Client: The target is a DinB-like domain-containing protein from Bacteroidota.

Target sequence: MLSFVKRLDEQLLDIEAHVIDANVRTAEISAWNVGQQLEHLLIAMTGIMRGLQRGQMPHEARKSNELRDYAFTKKSFPRGAVQAPAVALPSDSPDTKSLKRLVLKTRNRLAGIMDIPSESMMNHPILDWMTRDECIEFMTIHNDHHLAIIRDILRLRSA

Starting minibinder: MKIYNSKKEFYELLAELVKDDPDFNLKDIRDLMKKIDKELGGVYVFDEKLGKYVSLEEILKDDDLFEDLAFGFAFDYYYDEGKKEWRKKQ

Here is the predicted structure of the unmutated complex.
Amino acid sequence: MLSFVKRLDEQLLDIEAHVIDANVRTAEISAWNVGQQLEHLLIAMTGIMRGLQRGQMPHEARKSNELRDYAFTKKSFPRGAVQAPAVALPSDSPDTKSLKRLVLKTRNRLAGIMDIPSESMMNHPILDWMTRDECIEFMTIHNDHHLAIIRDILRLRSA
Amino acid sequence: MKIYNSKKEFYELLAELVKDDPDFNLKDIRDLMKKIDKELGGVYVFDEKLGKYVSLEEILKDDDLFEDLAFGFAFDYYYDEGKKEWRKKQ
Repeated sequence: MLSFVKRLDEQLLDIEAHVIDANVRTAEISAWNVGQQLEHLLIAMTGIMRGLQRGQMPHEARKSNELRDYAFTKKSFPRGAVQAPAVALPSDSPDTKSLKRLVLKTRNRLAGIMDIPSESMMNHPILDWMTRDECIEFMTIHNDHHLAIIRDILRLRSA
Repeated sequence: MKIYNSKKEFYELLAELVKDDPDFNLKDIRDLMKKIDKELGGVYVFDEKLGKYVSLEEILKDDDLFEDLAFGFAFDYYYDEGKKEWRKKQ
């Protein structure tokens, strides 16, 4: 678990480093510009961590979930096959100041992630129930996915 | 002035107001709450964890209160594509 937390810290540095490129868009890669990719990631991490803090537990044994199984087996997400939950959709034009503020808030929240009880779970809108440790690993997978999209947006820009 | 005696009652209002919008995000929720608070001359919601009523004005000024309310809706409701509405999870 400490290795995944260290990975999340490294990913946040990478996210922060891309804030300067927020306005870059490559339509062939994504409908979202870099800033929207970053905002989505930061909102998604916030939602997962707040979901863990709600203290809710499933009433019955959790059901199988093909996307969850895929993500943890492959350590990846398929591109263009999964829509983000509505709450995690980015705003139209996130600016660098707002993104920097979200990075700071997310970093502060992550500093307390291991203080959440290990048995805590959250009911993800798409992946269903996940434990604290599954949420930590999932955030690394999800961050890698969108950071790879960001790198493609930047590499293939035609400006 | 309008008073909601639980977050659940407030969520039913949100679900009705956004029934045609499967892509209603955090910014949209914040903007709608500002509009509701203004149009109803002040709105209060009972917060079960705090054991008291909290105004939307207070919620909108406090990122933790806002995120708790907004993500609470996202955890408890889903969009039913067949019925074109937000529905409470079982």

Consultant: Every structure and outcome here is computed rather than measured, with each design judged at its predicted interface.

Client: The first trial is D76K. The binder's Asp76, in helix 4, forms a salt bridge with the target's Arg54. What happens?

Consultant: The modelled interface deteriorates sharply, and the binder has no reliable placement. Lysine puts a positive charge beside arginine, probably turning attraction into repulsion.

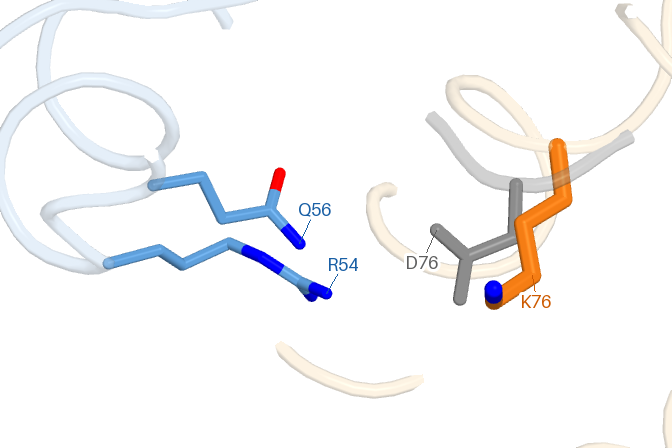
D76K near target Arg54 and Gln56, with the old side chain gray, the new one orange and target residues blue. In every panel, a dashed line is a polar contact in that particular model; the text follows the consensus of the predictions, so the two can differ.

Client: What about E67G? Glu67, also in helix 4, lies against target Arg50 and forms salt bridges with Arg50, Lys105 and Arg109.

Consultant: It is a far poorer predicted binder. Glycine only grazes Arg50, and the binder's Asn25 loses its hydrogen bond to the backbone of target Leu89. This basic patch likely needs the carboxylate, and glycine may also loosen the helix.

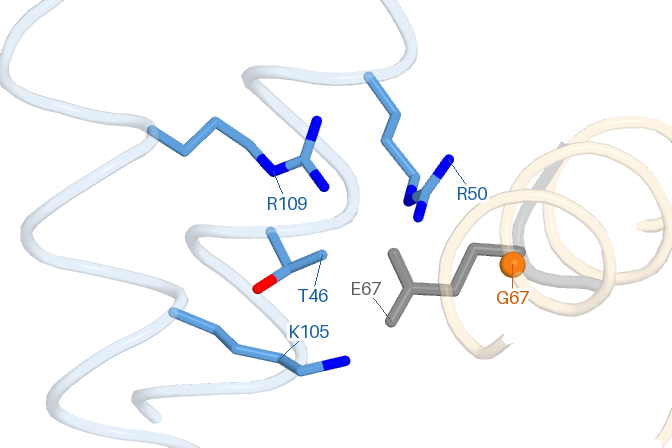
E67G with target Thr46, Arg50, Lys105 and Arg109.

Client: And P22V+D23V+D64P? In a binder loop, Pro22 brushes target Ala86 and Asp23 rests on Leu89. Asp64, in helix 4, forms salt bridges with target Arg50 and Arg109, and its backbone hydrogen-bonds to Arg50.

Consultant: These are predicted to impair binding severely, leaving the docking uncertain. Proline removes a charge and can distort a helix, but its share cannot be separated from the loop mutations.

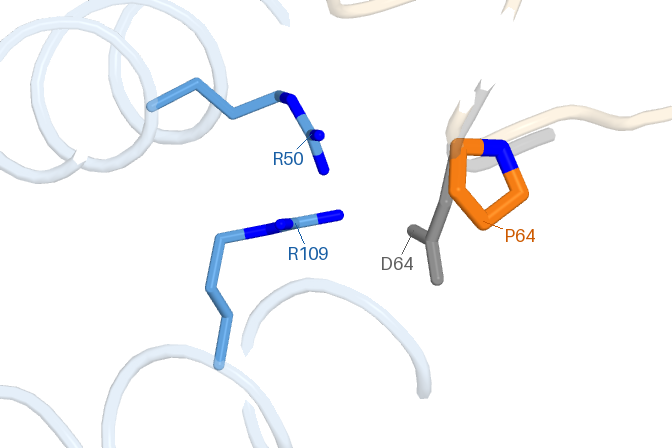
D64P with target Arg50 and Arg109.

Client: How does N25V fare? Asn25, in that loop, touches target Leu89 and hydrogen-bonds to the backbone of Leu89 and Pro90.

Consultant: The modelled interface deteriorates greatly, with no dependable binding position. Valine's side chain cannot form hydrogen bonds, so the loop probably loses its hold on the target's backbone.

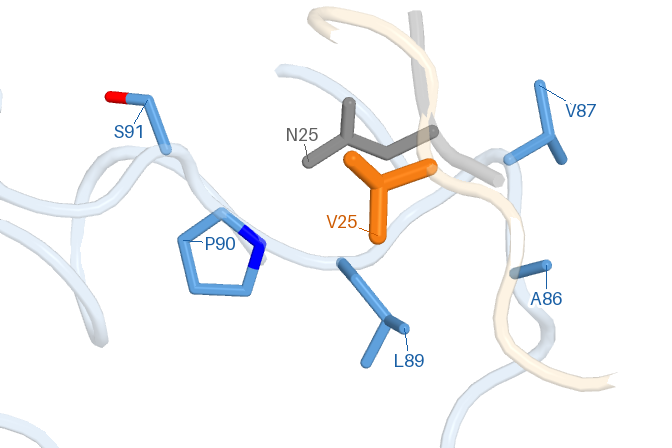
N25V with target Ala86, Val87, Leu89, Pro90 and Ser91.

Client: What does D76E do to the position where Asp76 pairs with target Arg54?

Consultant: It gives a poorer predicted binder, although Glu76 keeps the salt bridge. Charge alone does not explain that. Perhaps the longer, more flexible side chain fits the spacing less well.

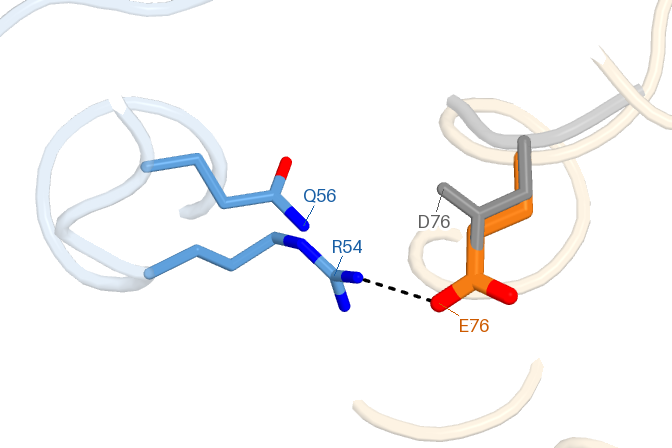
D76E with target Arg54 and Gln56.

Client: Take F71A. Phe71, in helix 4, nestles against target Ile43, Thr46, Gly47, Arg50 and Val87.

Consultant: This is predicted to impair binding heavily, and no trustworthy complex emerges. Having no side chain, target Gly47 leaves room for a ring to approach its helix. Alanine likely leaves that space empty.

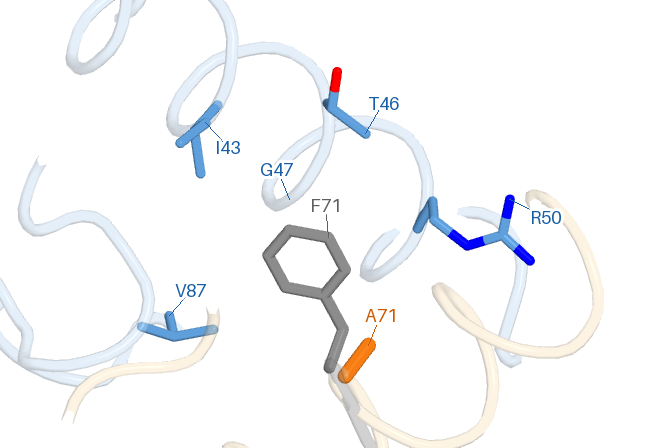
F71A, laid onto the earlier design's pose, with target Ile43, Thr46, Gly47, Arg50 and Val87.

Client: And F71M, replacing the same ring over target Gly47 and its neighbors?

Consultant: The result is a much poorer predicted binder whose placement is unresolved. Methionine is large and hydrophobic, so the site seems to need the flat, rigid shape of a ring as well.

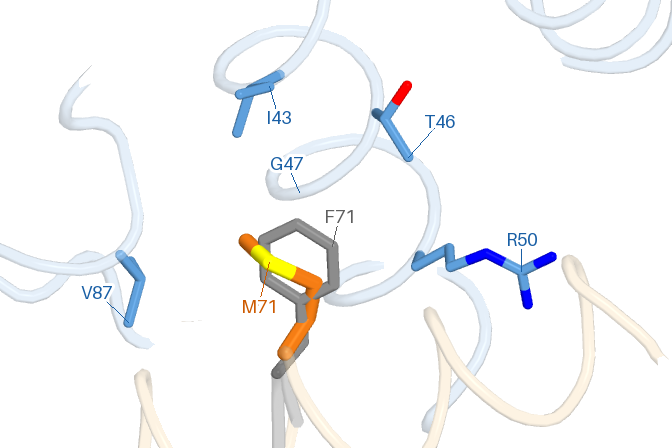
F71M with target Ile43, Thr46, Gly47, Arg50 and Val87.

Client: What about I3V+D23N+I29M? Ile3 in strand 1 and Ile29 in helix 2 have no lasting contact with the target, while Asp23 rests on its Leu89.

Consultant: The modelled interface improves, making this the best design so far, with all three mutations carried forward. Asn23 keeps Leu89 and adds a hydrogen bond to target Gln83, and the binder's Lys27 now meets target Ser91. Val3 and Met29 make no regular contact. This trial alone cannot say which mutation helps.

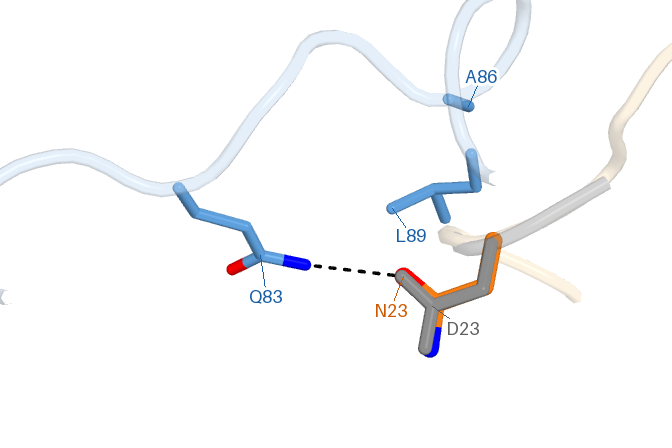
D23N with target Gln83, Ala86 and Leu89.

Client: On that design, how does D76A do, given Asp76's salt bridge to target Arg54?

Consultant: It is predicted to impair binding. Ala76 has no persistent target contact, so the lost bridge is the likely cost. The setback is smaller than with lysine, consistent with repulsion costing more than a missing partner.

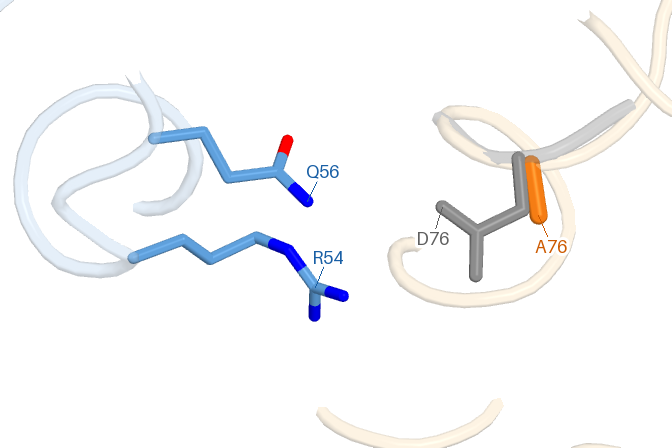
D76A with target Arg54 and Gln56.

Client: Consider F24I+F71N+F75M. The loop residue Phe24 skims target Ala86 and Val87, Phe71 covers the patch around Gly47, and Phe75 in helix 4 lies against target Arg50, Gly51 and Arg54.

Consultant: The modelled interface deteriorates drastically, and the docking becomes unreliable. Losing Phe71 could be enough, judging by its single mutations, so this says little about the other positions.

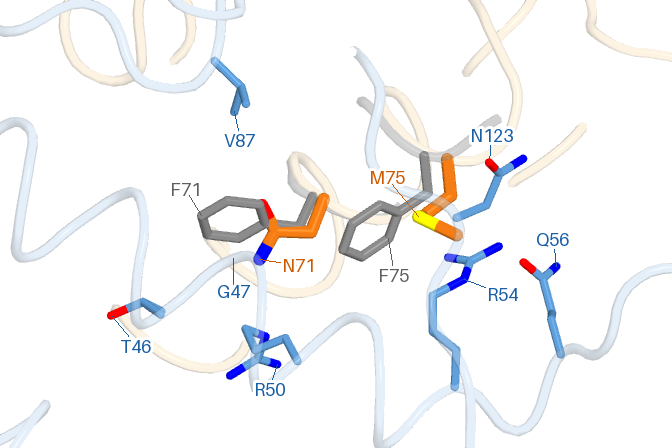
F71N+F75M, laid onto the earlier design's pose, with target Thr46, Gly47, Arg50, Arg54, Gln56, Val87 and Asn123.

Client: And L13F+L26F+F75W? Leu13 in helix 1 has no regular target contact, Leu26 in helix 2 presses against target Ile43 and Val87, and Phe75 spans Arg50, Gly51 and Arg54.

Consultant: That makes a far poorer predicted binder. Trp75 keeps those partners and adds target Gly47, but Phe26 scarcely reaches Ile43 and Val87, and Phe13 stays out of contact. The binder's Asn25 loses its hold on target Leu89 and Pro90. The added bulk may displace the loop, though no single mutation can be blamed.

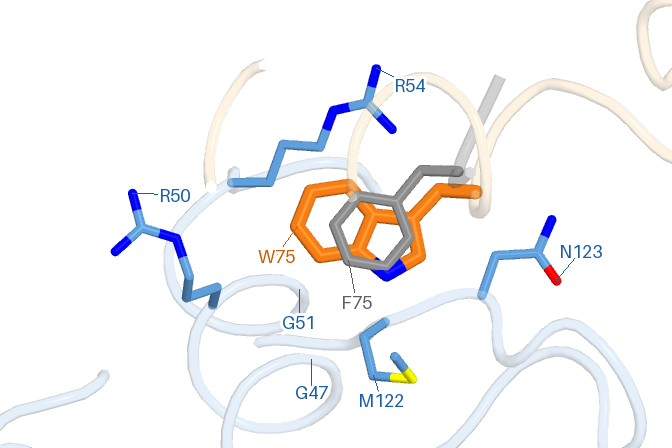
F75W with target Gly47, Arg50, Gly51, Arg54, Met122 and Asn123.

Client: What comes of K27N+E67W+K89Q? Lys27 in helix 2 touches target Ser91, Glu67 pairs with Arg50, Lys105 and Arg109, and the binder's loop residue Lys89 grazes target Asn123 and Pro125.

Consultant: Together they are predicted to impair binding greatly, with no convincing arrangement of the complex. Tryptophan, like glycine, cannot form Glu67's salt bridges. That is a plausible cause, though the other mutations may contribute.

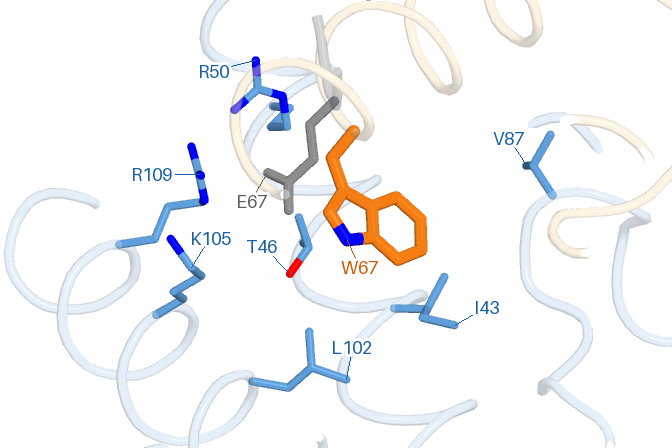
E67W with target Ile43, Thr46, Arg50, Val87, Leu102, Lys105 and Arg109.

Client: How about the reversal N23D? Asn23 touches target Leu89 and hydrogen-bonds to Gln83.

Consultant: The modelled interface is about as good as before, and the best design so far keeps Asn23. Aspartate retains Leu89 but loses the hydrogen bond, which therefore seems to matter little. The earlier gain may owe more to I3V or I29M, perhaps through the binder's internal packing.

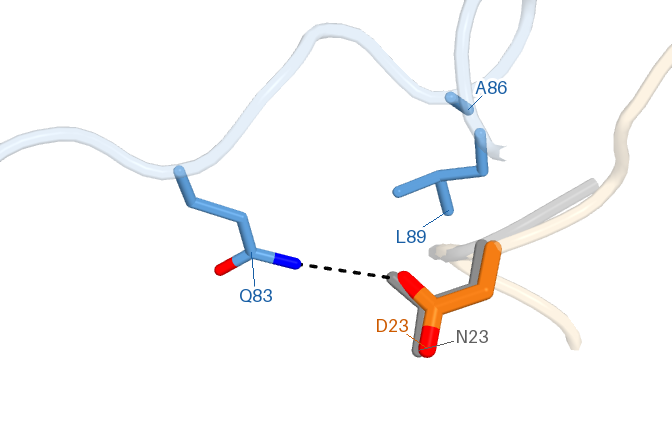
N23D with target Gln83, Ala86 and Leu89.

Client: Take L26F+K27L+W86H. Leu26 meets target Ile43 and Val87, Lys27 meets Ser91, and the binder's Trp86, in strand 5, leans on target Ala86.

Consultant: The modelled interface deteriorates badly, leaving the binder's position in doubt. Both variants containing Phe26 fare poorly, which hints that leucine fits better, but each carries other mutations.

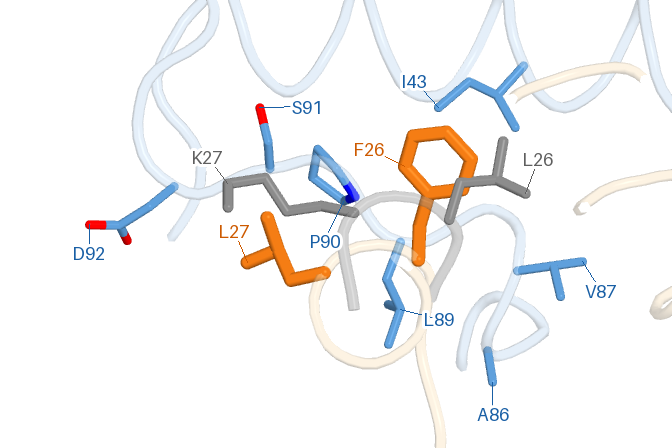
L26F+K27L with target Ile43, Ala86, Val87, Leu89, Pro90, Ser91 and Asp92.

Client: And N25I+L26W+F75T? Asn25 bonds to the target backbone at Leu89 and Pro90, Leu26 touches Ile43 and Val87, and Phe75 covers Arg50, Gly51 and Arg54.

Consultant: This is a much poorer predicted binder, without a credible docking. Isoleucine, like valine, lacks Asn25's hydrogen-bonding amide. Tryptophan may crowd its site and threonine may leave a gap, but the effects are entangled.

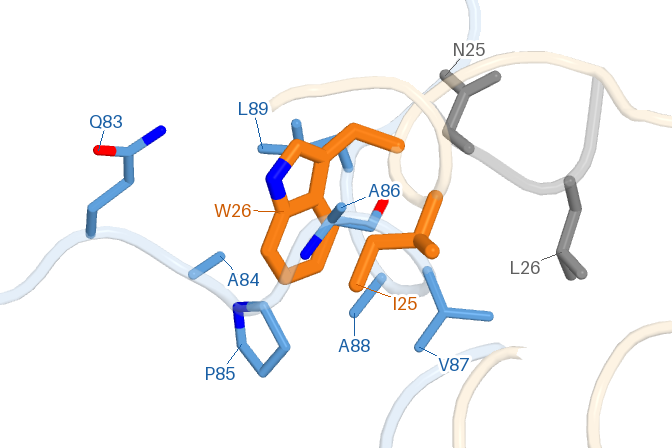
N25I+L26W, laid onto the earlier design's pose, with the target stretch from Gln83 to Leu89.

Client: What about F71S, where Phe71 sits against target Ile43, Thr46, Gly47, Arg50 and Val87?

Consultant: Serine is predicted to impair binding severely, and the complex is again poorly defined. Small and polar, it presumably cannot cover the surface the ring buries.

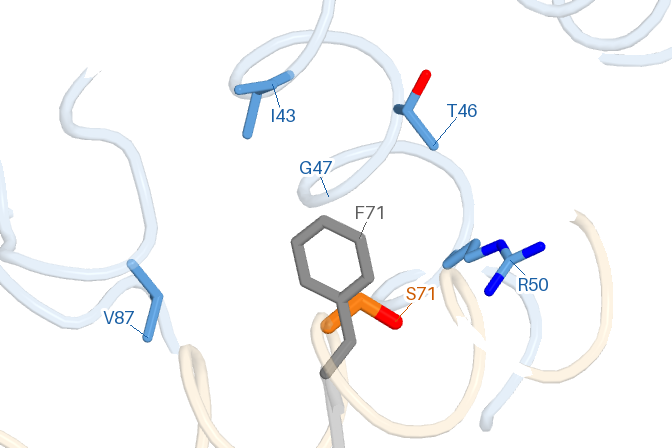
F71S with target Ile43, Thr46, Gly47, Arg50 and Val87.

Client: How does D21N fare? Asp21 is in a binder loop, with no lasting target contact.

Consultant: It is a better predicted binder and becomes the best design so far. Asn21 makes no regular contact either, so the contacts do not explain the gain. Removing a charge might help settle the loop.

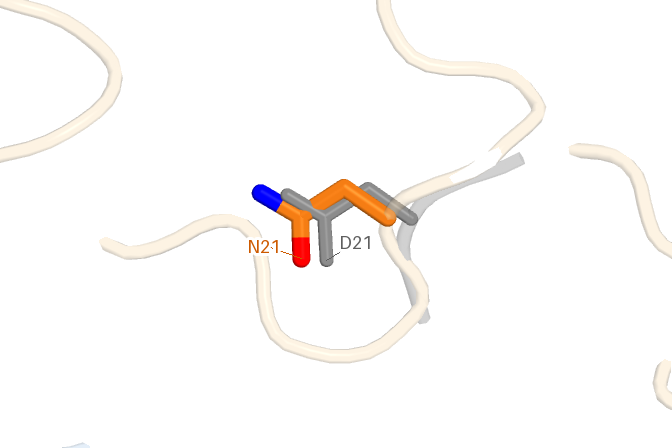
D21N, with no target residue close enough to be drawn.

Client: And A74Y on top of that? Ala74, in helix 4, touches target Val87.

Consultant: The modelled interface improves, and the mutation is kept. Tyr74 lies against both Ala86 and Val87 of the target, while the binder's Phe71 loses contact with Ile43. The ring probably covers more of this nonpolar surface, outweighing that loss.

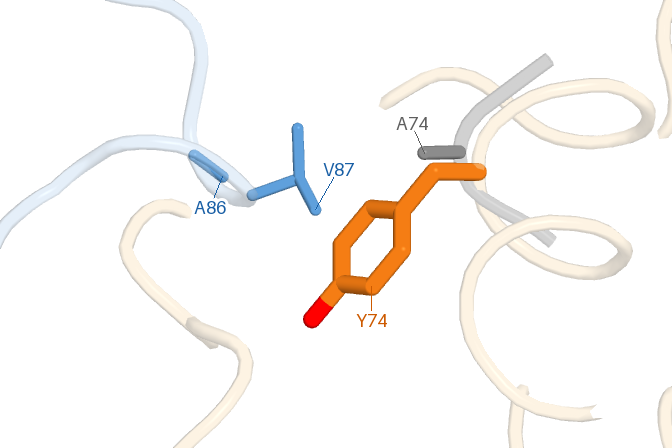
A74Y with target Ala86 and Val87.

Client: Which design is best overall?

Consultant: That one, carrying I3V+D21N+D23N+I29M+A74Y. It is a far better predicted binder than the start, and its interface is modelled with confidence.

Final sequence: MKVYNSKKEFYELLAELVKDNPNFNLKDMRDLMKKIDKELGGVYVFDEKLGKYVSLEEILKDDDLFEDLAFGFYFDYYYDEGKKEWRKKQ

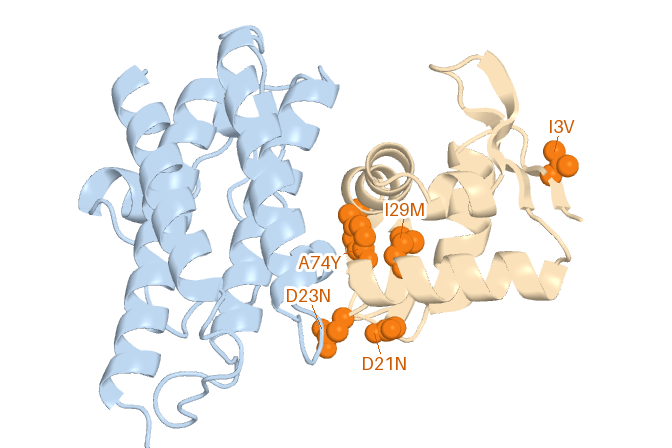
The final complex, with the target pale blue, the binder pale orange and side chains that differ from the start as orange spheres.

Client: So what does this target want from a binder?

Consultant: The predictions favor aromatic rings flanked by acidic residues along helix 4. Phe71 covers target Thr46, Gly47, Arg50 and Val87, and no replacement tried is tolerated. Tyr74 extends that cover to Ala86. Phe75 lies over target Arg50, Gly51 and Arg54, though it is never mutated alone.

Among the acids, they favor Glu67 facing target Arg50, Lys105 and Arg109, and aspartate specifically at position 76, facing Arg54. The binder's Asp63, Asp64 and Asp68 also form salt bridges with the target's basic surface, but their individual worth is untested.

Nearby, they favor Asn25 for hydrogen bonds to the target backbone at Leu89 and Pro90 and, more tentatively, Leu26 against target Ile43 and Val87. Asn21 helps without a contact to explain it, while position 23 accepts asparagine or aspartate.

In the binder, the predictions argue against a positive charge at 76, losing the acid at 67 or the ring at 71, and branched hydrophobic residues at 25. Bulky rings at 26 and proline at 64 are also suspect, though they appear only alongside other mutations.